Q: The target is a bacterial ChrR-like cupin domain-containing protein, or possibly one domain of it, and the binder is a nanobody of 120 residues.

The target sequence is: MSLDRPPVPYHDLDLSEGWEQVPGGAPGVEQKMLSDVLDEEAKRGVRTRLIRFRPGTVAPDVFLHDYWEEVYLIEGTLIMGCDREGRGGSAHAAPGYACRPPGTPHGPFASPQGCLFFEIQYYA

The starting nanobody is: EVQVVESGGGLVQPGGSLRLSCAASGFTYSFSSLRLGWYRQAPGNQHERVAIIFTLYVTRYPDSVKGRFTISRDNAKNTGYLQMNSLKSEDTAVYYCAARVSGPDKTTYWGQGTQVTVSS

Predicted structure:
């Protein structure tokens, strides 16, 4: 099955503006969508985006989804496995990488200094 | 509260055209971060998705309507559209607009529906 994903020509990114709040995400969790054909209803496709945690962000939810997710920590520090108030857990400085198969719980997260990561989500 | 309201339905002859609109309001994040879809349901049938437009404007259609239906969006007006051309009697249905977030909140916001009837 083809992804039928249109090409996106090379272009520069402006990381100084144009960030959007991730819908339903914690305050301070923002995104820039790079490519989006993730069709959760048809269980096909792929989405790529940049995610930014503004300094002081706590994302208290545990995430669970039926697609694969790869993340590449580009800049800053991400705390993983903290409590819902952002306490405890383990801190990881860039560069970093994770690949999460479908059904892998992840979170909560915190980022006192802020961070930036690249995220790929897809159905295989 | 997020609201989605369809308009533009009606009675049309076979071969005719209609343009449906989907006005969205009341959300706390950007309309541009929502995925939009149009669905239809005729009596005795399951819902069928007839169009989807992703956040970066990629569109998909089932074979039953490909080439005849076009989904679009005007993010400045918080509005989506479905242009339906070359209408056939089997296109008769209630048409629903759906707006869906991605991420932790997987909520789908549905409109009330607008009737499209294709009849000679």
């Amino acid at each position: 099955m083809s992804l039928d994903r249109p090409p996106v020509p090379y272009h520069d990114l402006d990381l100084s503006e144009g960030w959007e709040q991730v819908p339903g995400g914690a305050p301070g969790v923002e995104q820039k969508m790079l490519s989006d054909v993730l069709d959760e209803e048809a269980k096909r496709g792929v989405r790529t985006r940049l995610i930014r945690f503004r300094p002081g962000t706590v994302a208290p939810d545990v995430f669970l989804h039926d697609y694969w997710e790869e993340v590449y920590l580009i800049e800053g520090t991400l705390i993983m496995g903290c409590d819902r108030e952002g306490r405890g857990g383990s801190a990881h400085a860039a560069p970093g990488y994770a690949c999460r198969p479908p059904g892998t719980p992840h979170g909560p997260f915190a980022s006192p200094q802020g961070c930036l990561f690249f995220e790929i989500q897809y159905y295989a | 509260e997020v609201q989605v309201v369809e308009s533009g339905g009606g009675l049309v002859q076979p071969g005719g055209s209609l343009r449906l609109s989907c006005a969205a309001s009341g959300f706390t994040y950007s309309f541009s971060s929502l995925r939009l879809g149009w669905y239809r349901q005729a009596p005795g049938n399951q819902h069928e998705r007839v169009a989807i437009i992703f956040t970066l404007y990629v569109t998909r259609y089932p074979d039953s309507v490909k080439g005849r239906f076009t989904i679009s969006r005007d993010n400045a007006k918080n509005t989506g559209y479905l242009q339906m051309n070359s209408l056939k009697s089997e296109d008769t249905a209630v048409y629903y607009c759906a707006a869906r977030v991605s991420g932790p909140d997987k909520t789908t916001y549905w409109g009330q529906g607008t009737q499209v009837t294709v009849s000679s």

What is the site like?

A: Every structure and outcome here is a computed view of the interface, with no laboratory measurement behind it. The target offers a loop around Pro23 and Gly24, a strand from Met33 to Asp36, and an acidic loop containing Asp39, Glu40 and Glu41, with its Arg47 and Arg49 nearby.

The nanobody, numbered sequentially rather than by an antibody scheme, meets the Pro23 loop with CDR1 and CDR3. Its CDR2 lies along the strand, and its framework Tyr39 and Arg49 engage the acidic loop.

Q: What does S33K/R35F do in CDR1?

A: It is expected to hurt badly. Originally, binder Ser33 rests against target Pro23, and binder Arg35 grazes the acidic loop. The mutant cannot be placed reliably on the target, so neither mutation can be singled out. The start remains the working design.

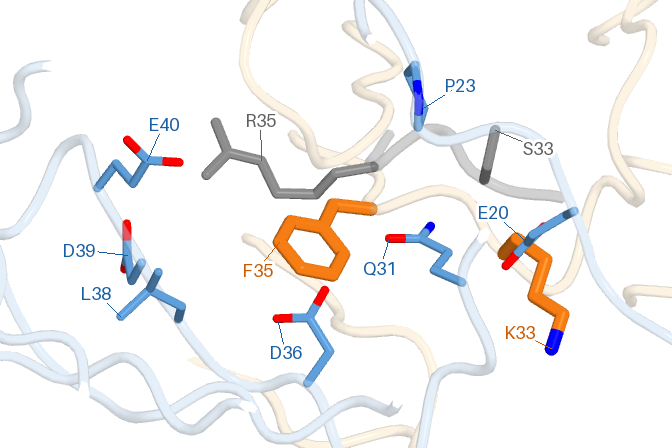
S33K/R35F is shown near target Pro23, Leu38, Asp39 and Glu40, with old side chains gray, new ones orange and target residues blue. The close-ups each come from a single predicted structure, whose polar contacts are dashed; a bond that most other predictions lack is treated as absent in the text.

Q: And L56N/T108K?

A: This pair should also hurt severely and is dropped. Binder Leu56 lies against target Met33, Leu34 and Ser35, while binder Thr108 in CDR3 has no lasting contact. Lost packing might contribute, but there is no dependable model of the mutant complex to confirm it.

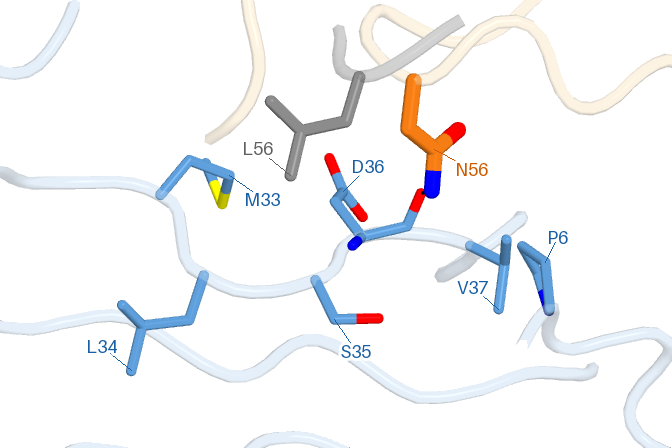
L56N is shown beside target Met33, Leu34 and Ser35.

Q: What about R100K in CDR3?

A: That is expected to help. Binder Arg100 only brushes target Glu40, whereas Lys100 forms a salt bridge with it. The charge is unchanged, so lysine's shape may simply fit better. Elsewhere, binder Thr55 gains a backbone hydrogen bond to target Asp36, and binder Ser32 loses its bond to target Glu20. R100K enters the working design.

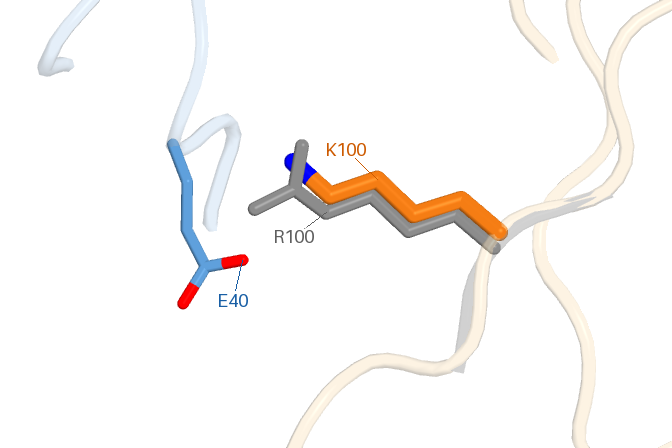
R100K is shown with target Glu40.

Q: How does P104Y fare?

A: No real change is predicted, so proline stays. Binder Pro104 in CDR3 sits against target Gly24, Gly25 and Phe63. Tyrosine keeps these contacts and adds target Val22, without evident benefit.

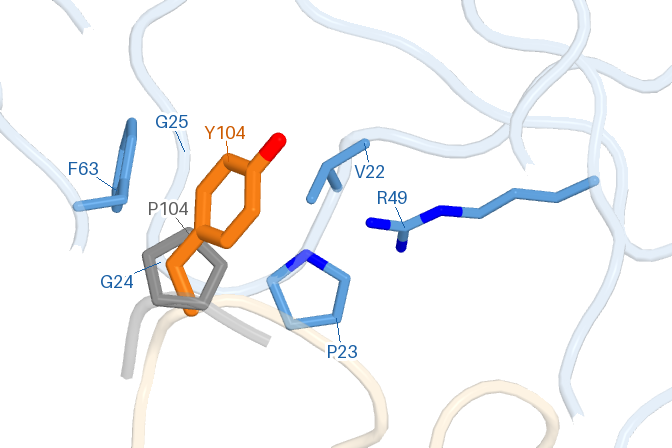
P104Y is shown among target Val22, Gly24, Gly25 and Phe63.

Q: What happens with Y29Q/T55W?

A: It is expected to hurt greatly and is set aside. The mutations remove the binder's Tyr29 ring from target Pro23 and replace its Thr55, which hydrogen-bonds to target Asp36. No trustworthy arrangement emerges for the mutant, and either change could be responsible.

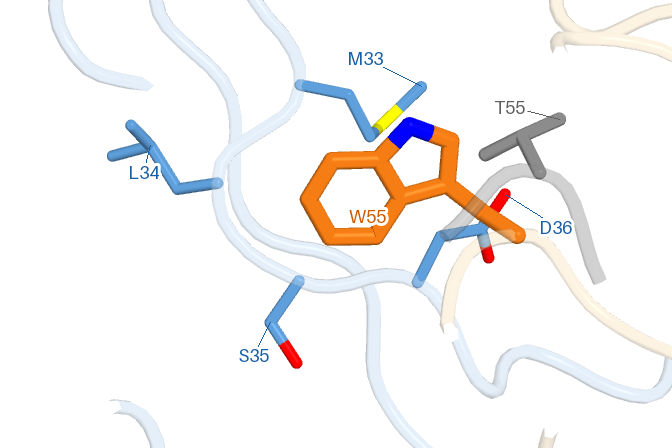
T55W is shown along target Met33 to Asp36.

Q: And F54L in CDR2?

A: The prediction is that it hurts a great deal. Binder Phe54 spans target Asp36, Val37 and Asp39, while leucine reaches only Val37. Binder Arg35, Thr55 and Leu56 lose contacts too. The broad ring probably seats this part of the nanobody, and it is retained.

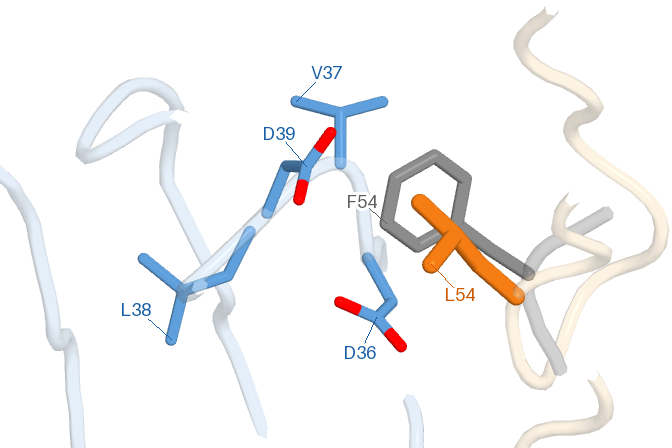
F54L is shown against target Asp36 to Asp39.

Q: What does V101Y do?

A: It should help, and it joins the working design. Both side chains touch target Pro23, but an aromatic face may suit the proline ring better. Binder Tyr29 also gains contact with target Gln21 and a hydrogen bond to the target's Gly24 backbone, although binder Ser33 leaves Pro23 and binder Arg60 loses its salt bridge to target Asp4.

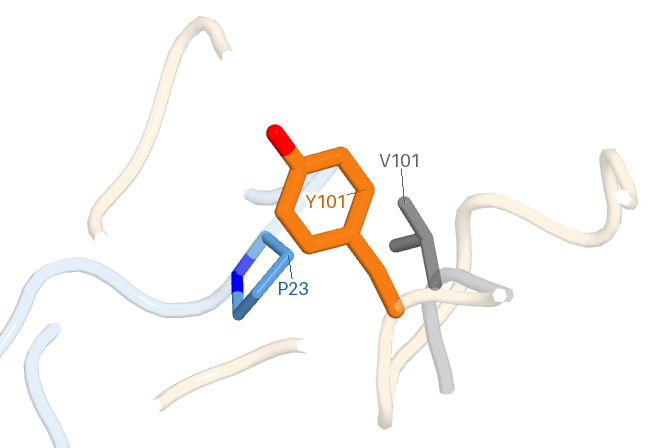
V101Y is shown with target Pro23.

Q: What about T55S/P104N?

A: Together they are expected to help, and both are carried forward. Binder Ser55 keeps threonine's hydrogen bond to target Asp36 and adds one through its backbone. Binder Asn104 trades proline's contact with target Phe63 for Val22, stays against Gly24, and hydrogen-bonds to target Arg49 and, backbone to backbone, Pro23.

The backbones of binder Ser102 and Gly103 also gain bonds to target Gln31 and Arg47 respectively, while Ser102 gives up its own bond to Arg47. This polar network may explain the gain, though the two mutations are not separated here.

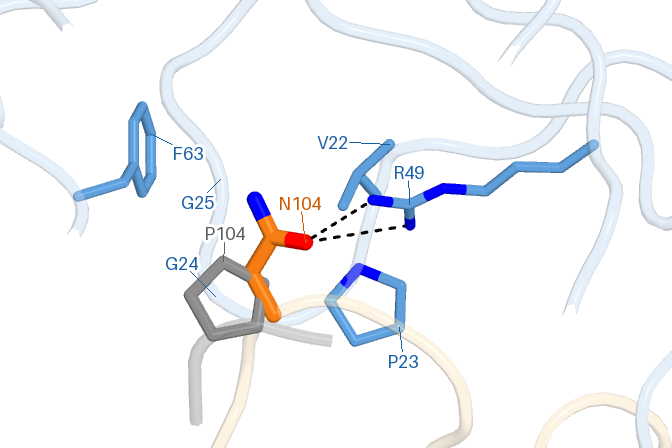
P104N is shown near target Val22, Pro23, Gly24 and Arg49.

Q: How does Y101Q/D105Y compare?

A: It is predicted to hurt sharply and is not kept. Binder Gln101 still touches target Pro23, but lacks the ring. Binder Asp105 lies against that proline and shares a backbone hydrogen bond with it, whereas Tyr105 makes no stable contact. Binder Tyr29 also leaves Pro23, suggesting that the pair loosens the hold on this loop.

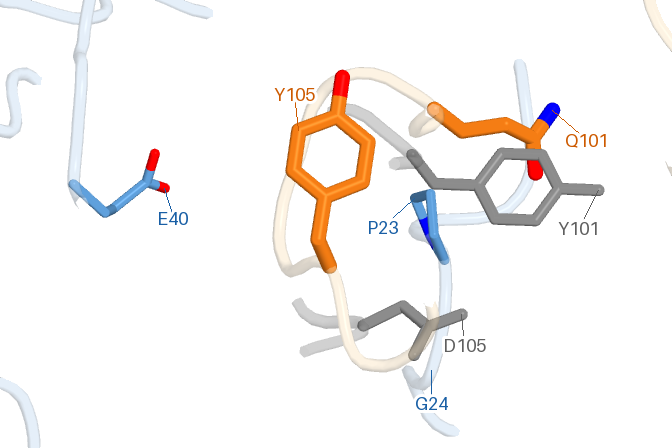
Y101Q/D105Y is shown with target Pro23, Gly24 and Glu40.

Q: And L56N/D105S?

A: The expected effect is neutral, so the working design stands. Binder Ser105 preserves aspartate's contacts with target Pro23. Binder Asn56 merely skims the strand that leucine covers, and binder Ser55 loses its bonds to target Asp36. The contacts do not explain why these losses are tolerated, but they caution against blaming L56N alone for the L56N/T108K result.

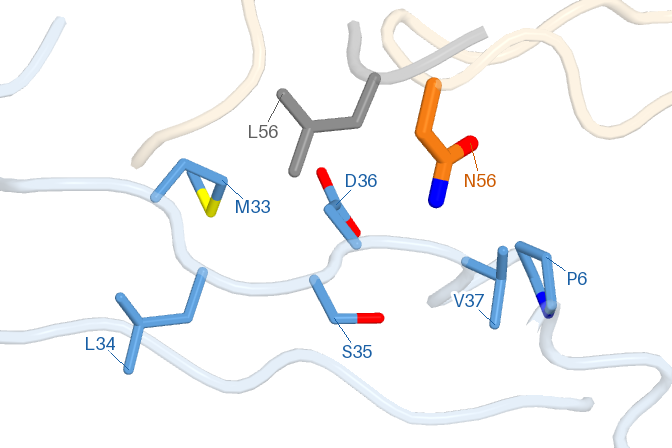
L56N is shown near target Pro6, Ser35, Asp36 and Val37.

Q: What does N104F do?

A: It should hurt heavily, so asparagine stays. Phenylalanine keeps the backbone bond to target Pro23 and adds packing against target Gly25 and Phe63, but cannot make asparagine's hydrogen bond to target Arg49. The bond from binder Gly103 to target Arg47 also disappears. These polar contacts seem to be worth more than the added packing.

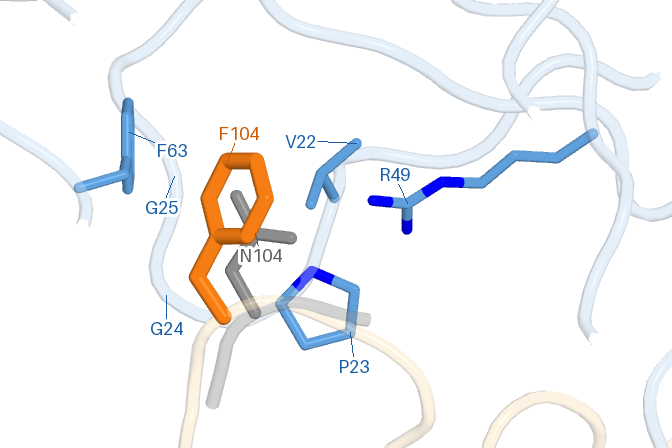
N104F is shown among target Pro23, Gly25, Arg49 and Phe63.

Q: And N104Y?

A: This is expected to hurt too, though less, and is rejected. Tyrosine packs like phenylalanine, and the same bonds to target Arg47 and Arg49 are lost. Since tyrosine roughly matches proline earlier but falls short of asparagine here, the small amide appears to suit this spot best.

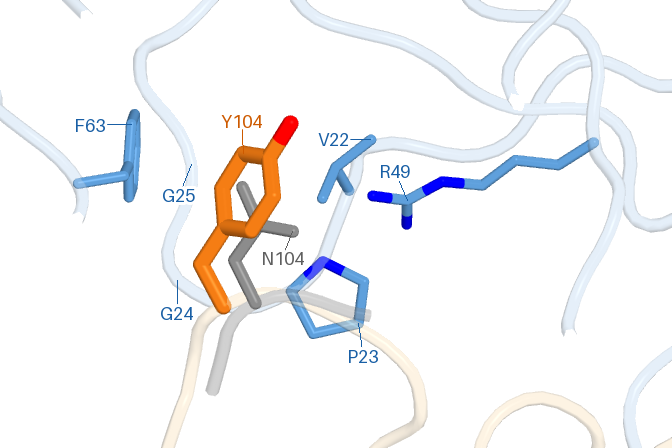
N104Y is shown among target Pro23, Gly25, Arg49 and Phe63.

Q: What comes of S55Y?

A: It should make little difference, and serine remains. Tyrosine swaps serine's hydrogen bonds with target Asp36 for one to the target's Met33 backbone, and lies against Met33, Ser35 and Asp36. Binder Phe54 and Leu56 lose some packing, so gains and losses may cancel.

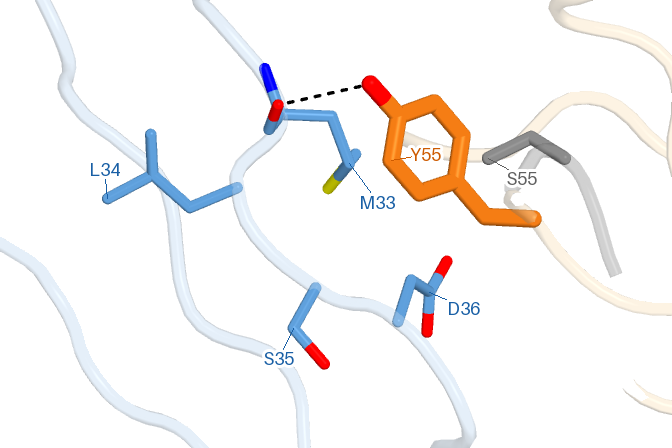
S55Y is shown along target Met33 to Asp36.

Q: What about the charge reversal R60E?

A: It is expected neither to help nor to hurt, and is not adopted. Binder Arg60 hydrogen-bonds to the backbone of target Leu3. Glutamate instead forms a salt bridge with target Arg44 but sits near target Asp39, while binder Arg49 ends up close to Arg44. Repulsion plausibly offsets the new attraction.

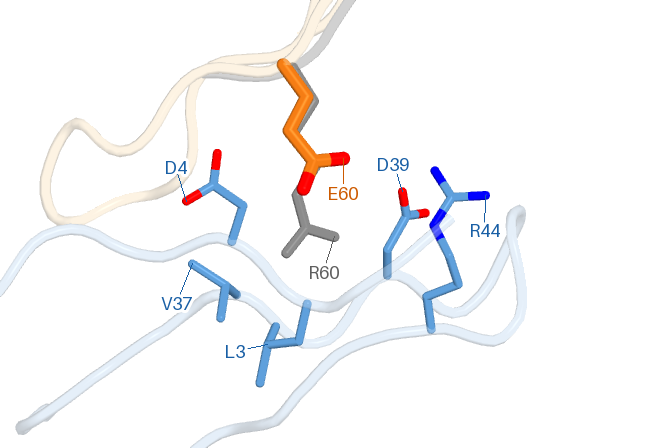
R60E is shown with target Leu3, Asp39 and Arg44.

Q: How does R35L fare?

A: It is predicted to hurt, so arginine is kept. In the working design, binder Arg35 bonds to the backbone of target Leu38 and pairs with target Glu40. Leucine makes no persistent contact. Those interactions apparently outweigh the cost of placing a positive charge near target Arg47.

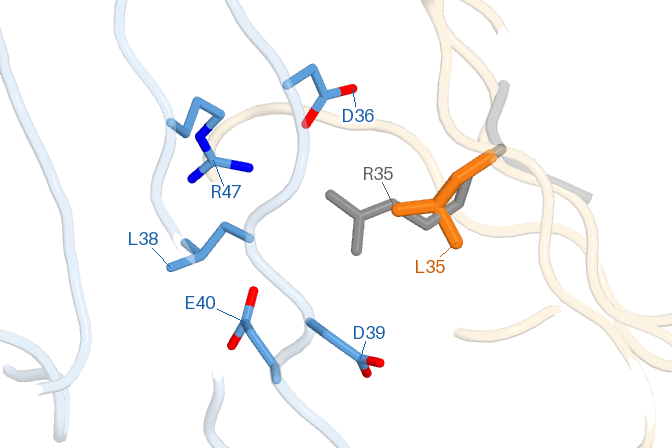
R35L is shown near target Leu38, Glu40 and Arg47.

Q: And R60W/G103N?

A: This pair is expected to hurt severely and is discarded. Binder Trp60 loses the bond to target Leu3 and only grazes target Arg44. Binder Asn103 replaces glycine's backbone bond to target Arg47 with contacts to target Val22, Pro23 and Arg49. Meanwhile, binder Lys100 loses target Glu40, and binder Ser102 loses target Gln31 and Asp36. CDR3 may be rearranging, but the blame cannot be assigned to one mutation.

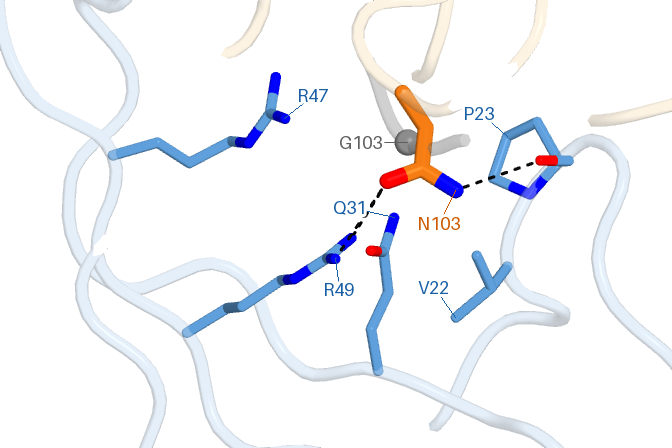
G103N is shown with target Val22, Pro23, Gln31, Arg47 and Arg49.

Q: Which design is best overall?

A: The one carrying T55S/R100K/V101Y/P104N, which is predicted to be far better than the start and has a confidently modelled interface.

Its sequence is: EVQVVESGGGLVQPGGSLRLSCAASGFTYSFSSLRLGWYRQAPGNQHERVAIIFSLYVTRYPDSVKGRFTISRDNAKNTGYLQMNSLKSEDTAVYYCAAKYSGNDKTTYWGQGTQVTVSS

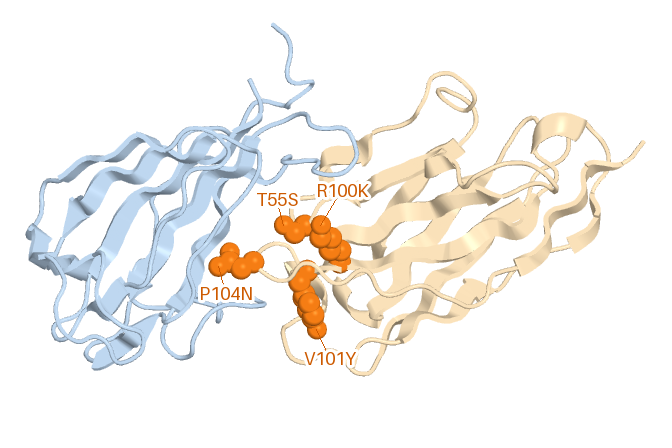
The whole complex is shown with the target pale blue, the binder pale orange and side chains that differ from the start as orange spheres.

Q: What does this target want from a binder?

A: The predictions favor positive charge facing the target's acidic loop, from binder Arg35, Arg49 and Lys100. They favor aromatic rings at binder position 54, over target Asp36, Val37 and Asp39, and at 101, which joins binder Tyr29 on target Pro23. In CDR3 they favor small residues that hydrogen-bond to the target's arginines, with Asn104 reaching Arg49 and the Gly103 backbone reaching Arg47.

Binder positions 55, 56, 60 and 105 accept some substitutions, though each also appears in a strongly unfavorable pair. The clearest things to avoid are leucine in place of binder Phe54 or Arg35, and an aromatic ring in place of Asn104, even though the ring touches more of the target.